The target was an XRE family transcriptional regulator from Bacteroidales.

Target sequence: MKTEDKPNPLNRIKAVLAEKQISAKQLASAIGRNETSVSRWCNNRIQPSVTQLQEIALFLDVDMRELLCSTKNIDV

Starting antibody Fv, with VH and VL each numbered sequentially: VH: EVQLVESGGGLVQPGGSLRLSCAASGFTFSDYWIHWVRQAPGKGLEWVAYIRIDSGHTSYADSVKGRFTISADTSKNTAYLQMNSLRAEDTAVYYCARQPRLTLGGTGLDYWGQGTLVTVSS VL: DIQMTQSPSSLSASVGDRVTITCRASQSVQKYLAWYQQKPGKAPKLLIYSATSLQSGVPSRFSGSRSGTDFTLTISSLQPEDFATYYCQQYFAAPFTFGQGTKVEIK

A model of the two together, with the target as the first chain:
Amino acid sequence: MKTEDKPNPLNRIKAVLAEKQISAKQLASAIGRNETSVSRWCNNRIQPSVTQLQEIALFLDVDMRELLCSTKNIDV
Amino acid sequence: EVQLVESGGGLVQPGGSLRLSCAASGFTFSDYWIHWVRQAPGKGLEWVAYIRIDSGHTSYADSVKGRFTISADTSKNTAYLQMNSLRAEDTAVYYCARQPRLTLGGTGLDYWGQGTLVTVSS
Amino acid sequence: DIQMTQSPSSLSASVGDRVTITCRASQSVQKYLAWYQQKPGKAPKLLIYSATSLQSGVPSRFSGSRSGTDFTLTISSLQPEDFATYYCQQYFAAPFTFGQGTKVEIK
């Protein structure tokens, strides 16, 4: 019986924050959002706009593509 | 060209109130964040508060939280600092300064006004 | 809050000297460090942003560098107009704290 994978999250914001040792509070402050909105993004409960992804990427000093989960190379 | 003009400073007694204005011109106001930075006589620079014009987000230094309120009126290209419950240690020159949004390069405070003096004294 | 410790508090130098001012952050501020110059009775002027980037109109004798949480402003050959007070500021996380300042004086 195949193990059914759960849907992958759409963004990697939480992972990138952890790699940069930046808190959700610091990100919220940097982009002018409350911590609840950032928490929802980090948990993939809602998604930022593309423009918001750009701002997050600029603040974190990463390519904005690093903030997105791959739709390729997903093992079954 | 680019201008930031502070006004509203003056002499006030402890416990009093003042409202400072920062009138902006020569640039697209909503592309910037407006900061207030103060400097007590003979002392260094102290960050006070900022407002992101595009979102209305604000933040304050602990020394002024609950007493000061930053706001902006985009129809007038003006930021304000409402200062209540003033104390002697609030005596300073108050500067407004702008910071471009991250999408415009994300520099520091790239333009400063001339400052307005606030004196809190009995 | 992120503390910015600037050193020295003051220094004396002659025209032509190489001057180095340091600023240490109590925690990482990434590249979000600016340097300002202030002359008596005047507003501060931005010199360096993003730790190393020279602001438009600022002479190339000013440079910034970063090593981790340690930041340096260097004036390669001090000019008469460079006698001023210099401040670092982190703009990574509010409150956007300044260093205490470094006064550069004529020797």

All structures and binding outcomes here were estimated by computation, and none were measured.

## Variant 1: VL Gln55

VL glutamine 55, in CDR-L2, was mutated to glutamate. The glutamine had no consistent contact with the target. Should the binder carry this mutation, its affinity was predicted to hold roughly steady.

The glutamate made no lasting contact either, so the added charge probably lay too far from the target to matter. The starting design remained the baseline.

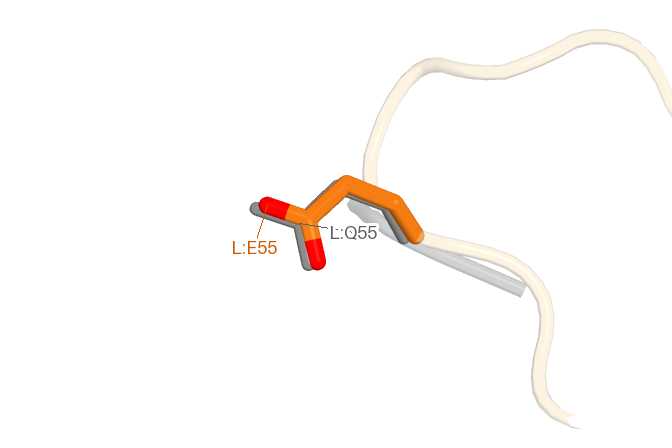
VL glutamine 55 to glutamate, with the old side chain in gray and the new in orange; target residues, blue in close-ups, were too distant to draw here. Dashes in these pictures mark polar contacts in a single prediction; the description keeps to bonds found in a majority of the models.

## Variant 2: VL Gln30 and Tyr32

Two CDR-L1 mutations came together: VL glutamine 30 to tyrosine and VL tyrosine 32 to phenylalanine. Gln30 had rested against target Ile22, while Tyr32 lay on target Phe59 and hydrogen-bonded to the backbone of Leu58 and Phe59. The predicted effect on affinity was beneficial.

Tyr30 kept the Ile22 contact and added a hydrogen bond to the backbone of target Lys20. Phe32 stayed on Phe59 but, lacking a hydroxyl, gave up the hydrogen bonds. Elsewhere, VH Trp33 settled against target Ala30, Ile31 and Gly32, VH Arg52 stopped packing against Ile31, and VL Lys31 lost its salt bridge to target Asp61.

Better aromatic coverage of the hydrophobic Ile22 and Phe59 may have outweighed the lost polar contacts, though neither mutation could be credited alone. Both entered the baseline.

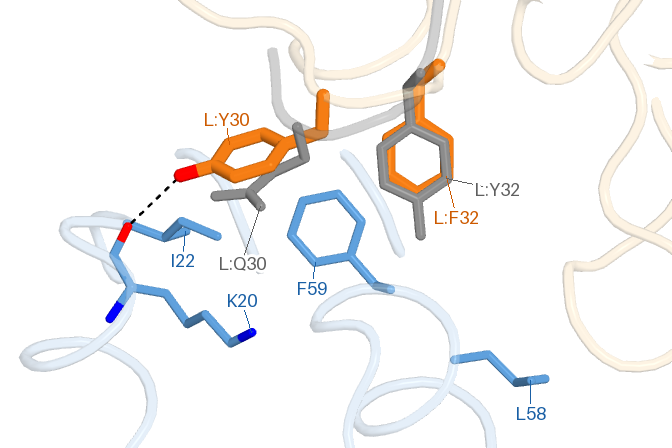
VL glutamine 30 to tyrosine and tyrosine 32 to phenylalanine, with target Lys20, Ile22, Leu58 and Phe59.

## Variant 3: VH His57

VH histidine 57, in CDR-H2, was changed to tyrosine. The histidine had lain along a target loop, touching Gly32, Arg33 and Asn34. If tyrosine was introduced here, binding was expected to weaken.

Of those three residues, Tyr57 reached only Gly32, and VH Trp33 lost its contacts with target Ala30, Ile31 and Gly32. New hydrogen bonds to the target backbone, from VH Arg52 to Ala30 and from VL Tyr30 to Gln21, apparently did not compensate. The larger ring may have fitted the loop less well and shifted its neighbors. His57 was kept.

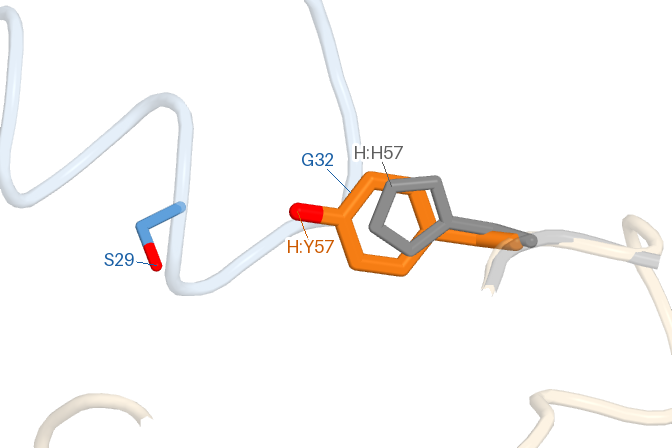
VH histidine 57 to tyrosine near target Ser29 and Gly32, with the old binder overlaid on the new pose.

## Variant 4: VH Leu102 and VL Phe92

This variant combined VH leucine 102 to phenylalanine, in CDR-H3, with VL phenylalanine 92 to leucine, in CDR-L3. Leu102 had touched target Leu58 and Phe59, and Phe92 had sat against target Ile22, Gln26 and Phe59. Once both mutations were introduced, the predicted interaction weakened sharply.

The complex could not be modelled reliably, leaving no new contacts to interpret. Both original residues met Phe59, so the swap plausibly spoiled the fit around it despite preserving hydrophobic character. The loss could not be assigned to either mutation, and neither was kept.

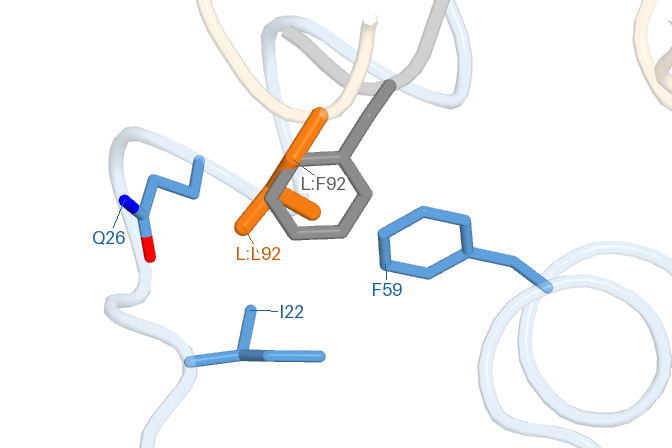
VL phenylalanine 92 to leucine, with target Ile22, Gln26 and Phe59.

## Variant 5: VH Thr103

VH threonine 103, a CDR-H3 residue that touched target Gln54, was mutated to isoleucine. The prediction was for a binder likely looser than the baseline.

Ile103 still touched Gln54 and also reached target Leu58, so the contacts alone did not explain the loss. Possibly a larger side chain with no hydroxyl was a poor match for the polar Gln54 and Glu55 on this target helix. Thr103 stayed.

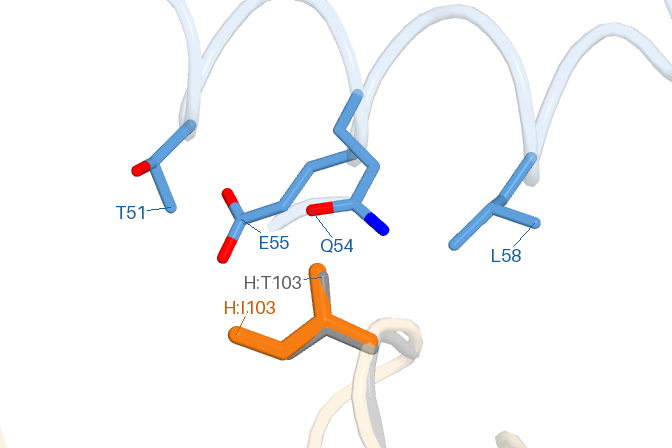
VH threonine 103 to isoleucine, with target Thr51, Gln54, Glu55 and Leu58.

## Variant 6: VH His57

VH histidine 57 was mutated to glycine, removing the ring that lay against target Gly32, Arg33 and Asn34. Should the binder carry glycine here, its affinity was predicted to fall.

No trustworthy pose emerged. Glycine offered no side chain to meet the target loop and may also have made CDR-H2 more flexible. Together with the tyrosine result, this suggested that histidine's size and shape suited the site, and it remained in the baseline.

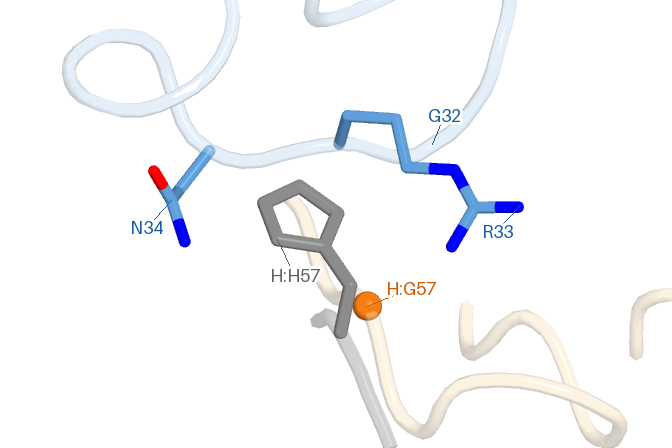
VH histidine 57 to glycine, with target Gly32, Arg33 and Asn34.

## Variant 7: VH Arg101

VH arginine 101, in CDR-H3, was changed to asparagine. The arginine had made no persistent contact with the target. The expected effect on affinity was favorable.

Asn101 only grazed target Glu55, but two contacts appeared elsewhere: VH Ser55 hydrogen-bonded to the backbone of target Gly32, and VH Thr103 came against Glu55. The benefit therefore looked indirect, perhaps because removing a long, charged side chain let the VH loops seat better. Asn101 joined the baseline.

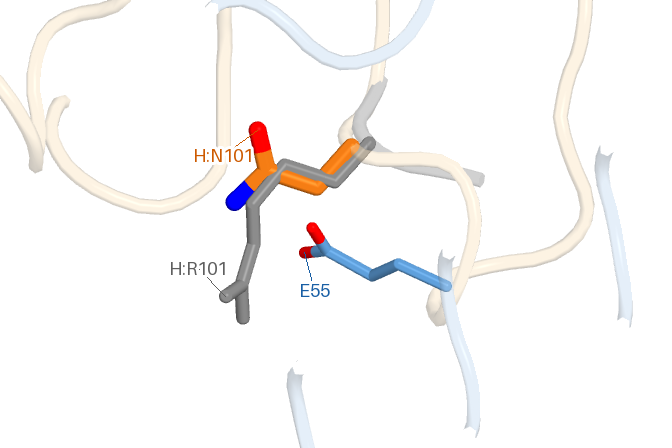
VH arginine 101 to asparagine, with target Glu55.

## Variant 8: VL Ala94

VL alanine 94, in CDR-L3, was mutated to valine. The alanine's backbone had formed a hydrogen bond with target Ser29. If valine took its place, binding was predicted to weaken.

Val94 only brushed Ser29, and the hydrogen bond was gone. Its branched side chain probably kept the backbone from making the same close approach. Ala94 was retained.

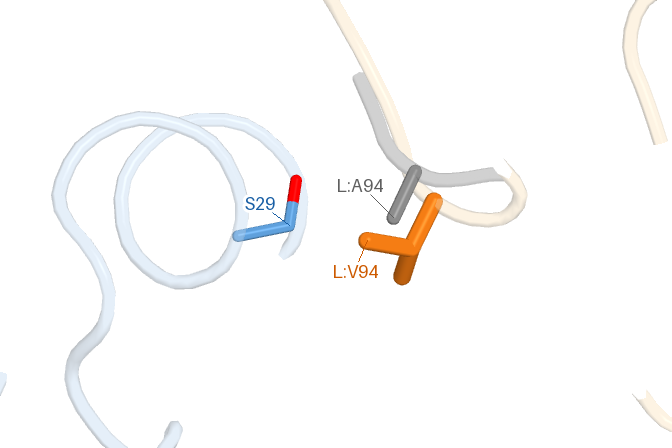
VL alanine 94 to valine, with target Ser29.

## Variant 9: VH Arg52

VH arginine 52, in CDR-H2, was changed to asparagine. The arginine had formed a salt bridge with target Glu55, hydrogen-bonded to the backbone of Ile31 and leaned on Gly32, while sitting near the like charge of target Arg33. Once asparagine was introduced, the modelled interaction weakened.

Asn52 hydrogen-bonded to the Gly32 backbone, and VH Ser55 now touched Arg33. However, Glu55 lost both the salt bridge and its contact with VH Thr103. Reaching Glu55 seemed to be worth more than relieving any repulsion from Arg33. The baseline kept Arg52.

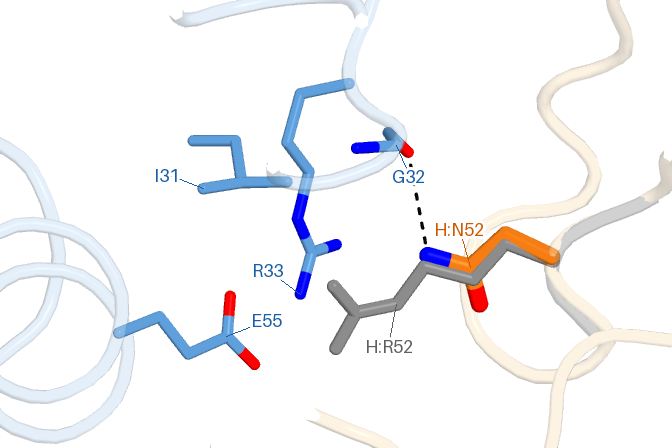
VH arginine 52 to asparagine, with target Ile31, Gly32, Arg33 and Glu55.

## Variant 10: VL Phe92

VL phenylalanine 92, whose ring nestled among target Ile22, Gln26 and Phe59, was mutated to histidine. This binder was predicted to be far looser than the baseline.

It could not be placed on the target with confidence. A smaller, more polar ring was probably a poor partner for Ile22 and Phe59, since burying its nitrogens would cost hydrogen bonds to water. Phe92 stayed.

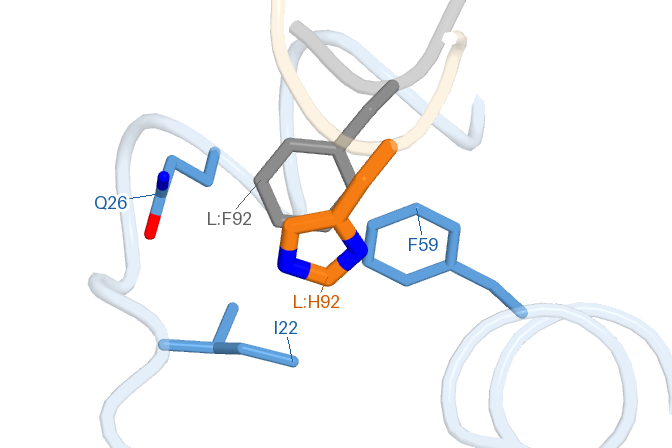
VL phenylalanine 92 to histidine, with target Ile22, Gln26 and Phe59.

## Variant 11: VL Tyr30 and Phe92

VL tyrosine 30 to phenylalanine was paired with VL phenylalanine 92 to tyrosine. Tyr30 had touched target Ile22 and hydrogen-bonded to the Lys20 backbone, while Phe92 contacted target Ile22, Gln26 and Phe59. Should the binder carry both mutations, its affinity was expected to fall steeply.

There was no dependable structure to inspect. One mutation removed the hydroxyl that presumably bonded to Lys20, and the other added one in a largely hydrophobic spot. Either could have hurt, and this variant alone could not separate them. Both were dropped.

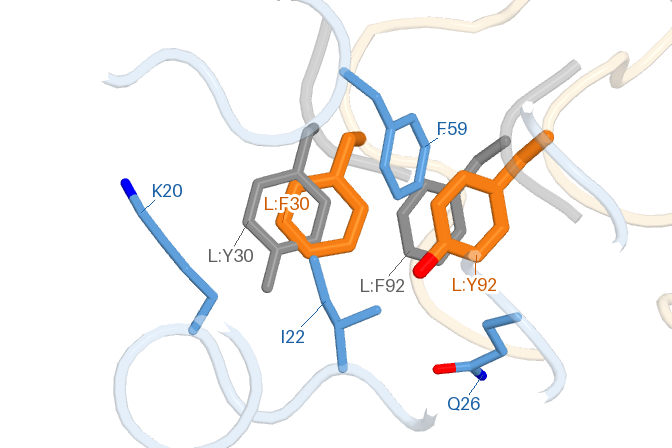
VL phenylalanine 92 to tyrosine and tyrosine 30 to phenylalanine, with target Lys20, Ile22, Gln26 and Phe59.

## Variant 12: VL Phe92

VL phenylalanine 92 to tyrosine was then made alone, adding a hydroxyl to the ring that met target Ile22, Gln26 and Phe59. The computed effect on affinity was strongly detrimental.

The pose was again uncertain, but the site may have had neither room nor a partner for the hydroxyl. This mutation was enough to produce a large loss like that of variant 11, leaving the effect of VL Phe30 unresolved. The baseline was unchanged.

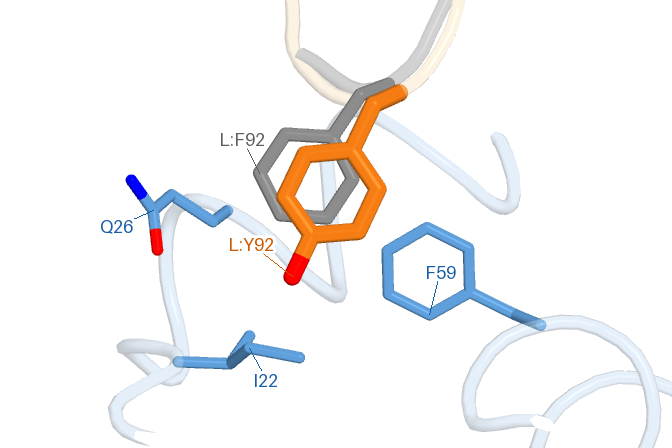
VL phenylalanine 92 to tyrosine, with target Ile22, Gln26 and Phe59.

## Variant 13: VH Trp33

VH tryptophan 33, in CDR-H1, was mutated to phenylalanine. The tryptophan had covered target Ala30, Ile31 and Gly32, where a helix ran into a loop. If phenylalanine was introduced, binding was predicted to improve greatly.

Phe33 kept the Ile31 and Gly32 contacts and lost the one with Ala30, so no added contact accounted for the gain. The smaller ring may simply have fitted the end of the helix with less crowding. Phe33 was carried into the baseline.

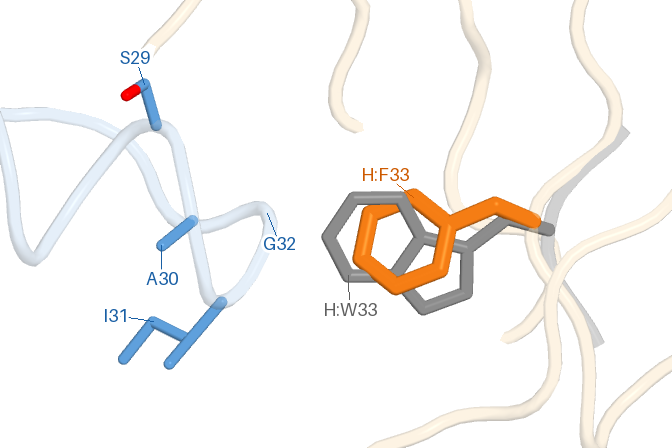
VH tryptophan 33 to phenylalanine, with target Ser29, Ala30, Ile31 and Gly32.

## Variant 14: VH Thr103

VH threonine 103, by now in contact with target Gln54 and Glu55, was changed to serine. Once serine was introduced, the predicted interaction persisted at about the same strength.

Ser103 lay against Glu55 and hydrogen-bonded to it through both backbone and side chain, but no longer touched Gln54. VH His57 also lost target Asn34, and VH Leu102 lost target Leu58. The new hydrogen bonds and lost packing may have cancelled out. Alongside the isoleucine result, this pointed to a preference for a small hydroxyl-bearing residue. Thr103 was kept.

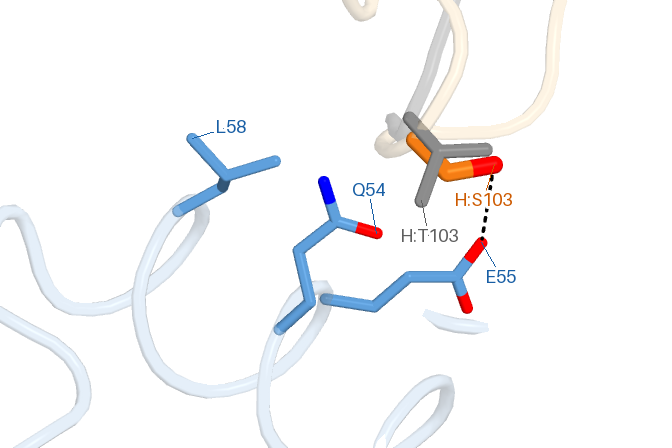
VH threonine 103 to serine, with target Gln54, Glu55 and Leu58.

## Variant 15: VH Phe33 and VL Phe92

VH phenylalanine 33 to valine was combined with VL phenylalanine 92 to serine. Phe33 had rested on target Ile31 and Gly32, and Phe92 on target Ile22, Gln26 and Phe59. The prediction was for a much looser binder than the baseline.

Val33 made no stable contact, and Ser92 offered only a hydrogen bond to Gln26. The backbone of VL Ser28 also bonded to Gln26, while VL Tyr30 lost its bond to target Lys20. The new polar contacts apparently could not replace two aromatic rings, although each mutation's share of the loss was unknown. Neither was kept.

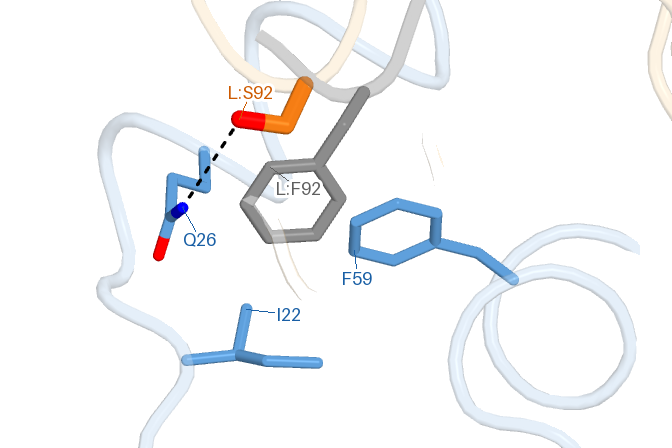
VL phenylalanine 92 to serine, with target Ile22, Gln26 and Phe59.

## The resulting design

The best design overall was variant 13, which carried VL Tyr30, VL Phe32, VH Asn101 and VH Phe33. It had a confidently modelled interface and was predicted to bind far better than the starting Fv.

Final sequence: VH: EVQLVESGGGLVQPGGSLRLSCAASGFTFSDYFIHWVRQAPGKGLEWVAYIRIDSGHTSYADSVKGRFTISADTSKNTAYLQMNSLRAEDTAVYYCARQPNLTLGGTGLDYWGQGTLVTVSS VL: DIQMTQSPSSLSASVGDRVTITCRASQSVYKFLAWYQQKPGKAPKLLIYSATSLQSGVPSRFSGSRSGTDFTLTISSLQPEDFATYYCQQYFAAPFTFGQGTKVEIK

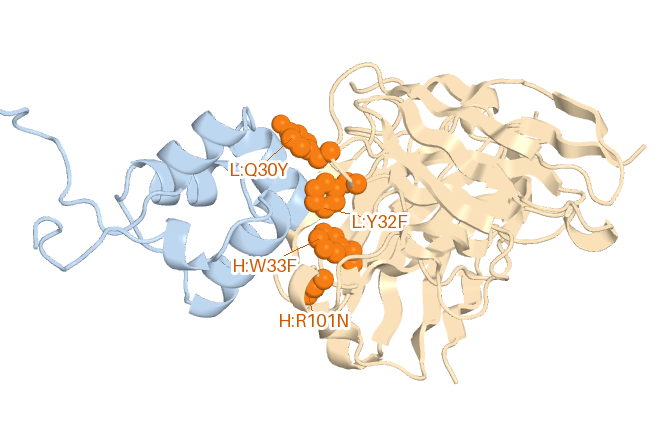
The whole final complex, with the target in pale blue, the binder in pale orange and side chains that differed from the start as orange spheres.

## What the predictions favored

The predictions favored hydrophobic coverage of target Ile22, Leu58 and Phe59, supplied by VL Tyr30, Phe32 and Phe92 together with VH Leu102. The clearest preference was for phenylalanine at VL 92, where even histidine or tyrosine alone caused a large predicted loss.

Along target Ser29 to Asn34, they favored moderately sized rings: phenylalanine over tryptophan at VH 33, and histidine over tyrosine or glycine at VH 57. VH Tyr50, Arg52 and Ser55 hydrogen-bonded to the backbone of this stretch. Around target Glu55, the preferred arrangement was a salt bridge from VH Arg52, threonine or serine at VH 103, and asparagine rather than arginine at VH 101.

The changes to avoid, on these predictions, were adding polarity at VL 92, adding bulk at VL 94, VH 57 or VH 103, removing the VH 57 side chain, and trading VH Arg52 for a short neutral residue.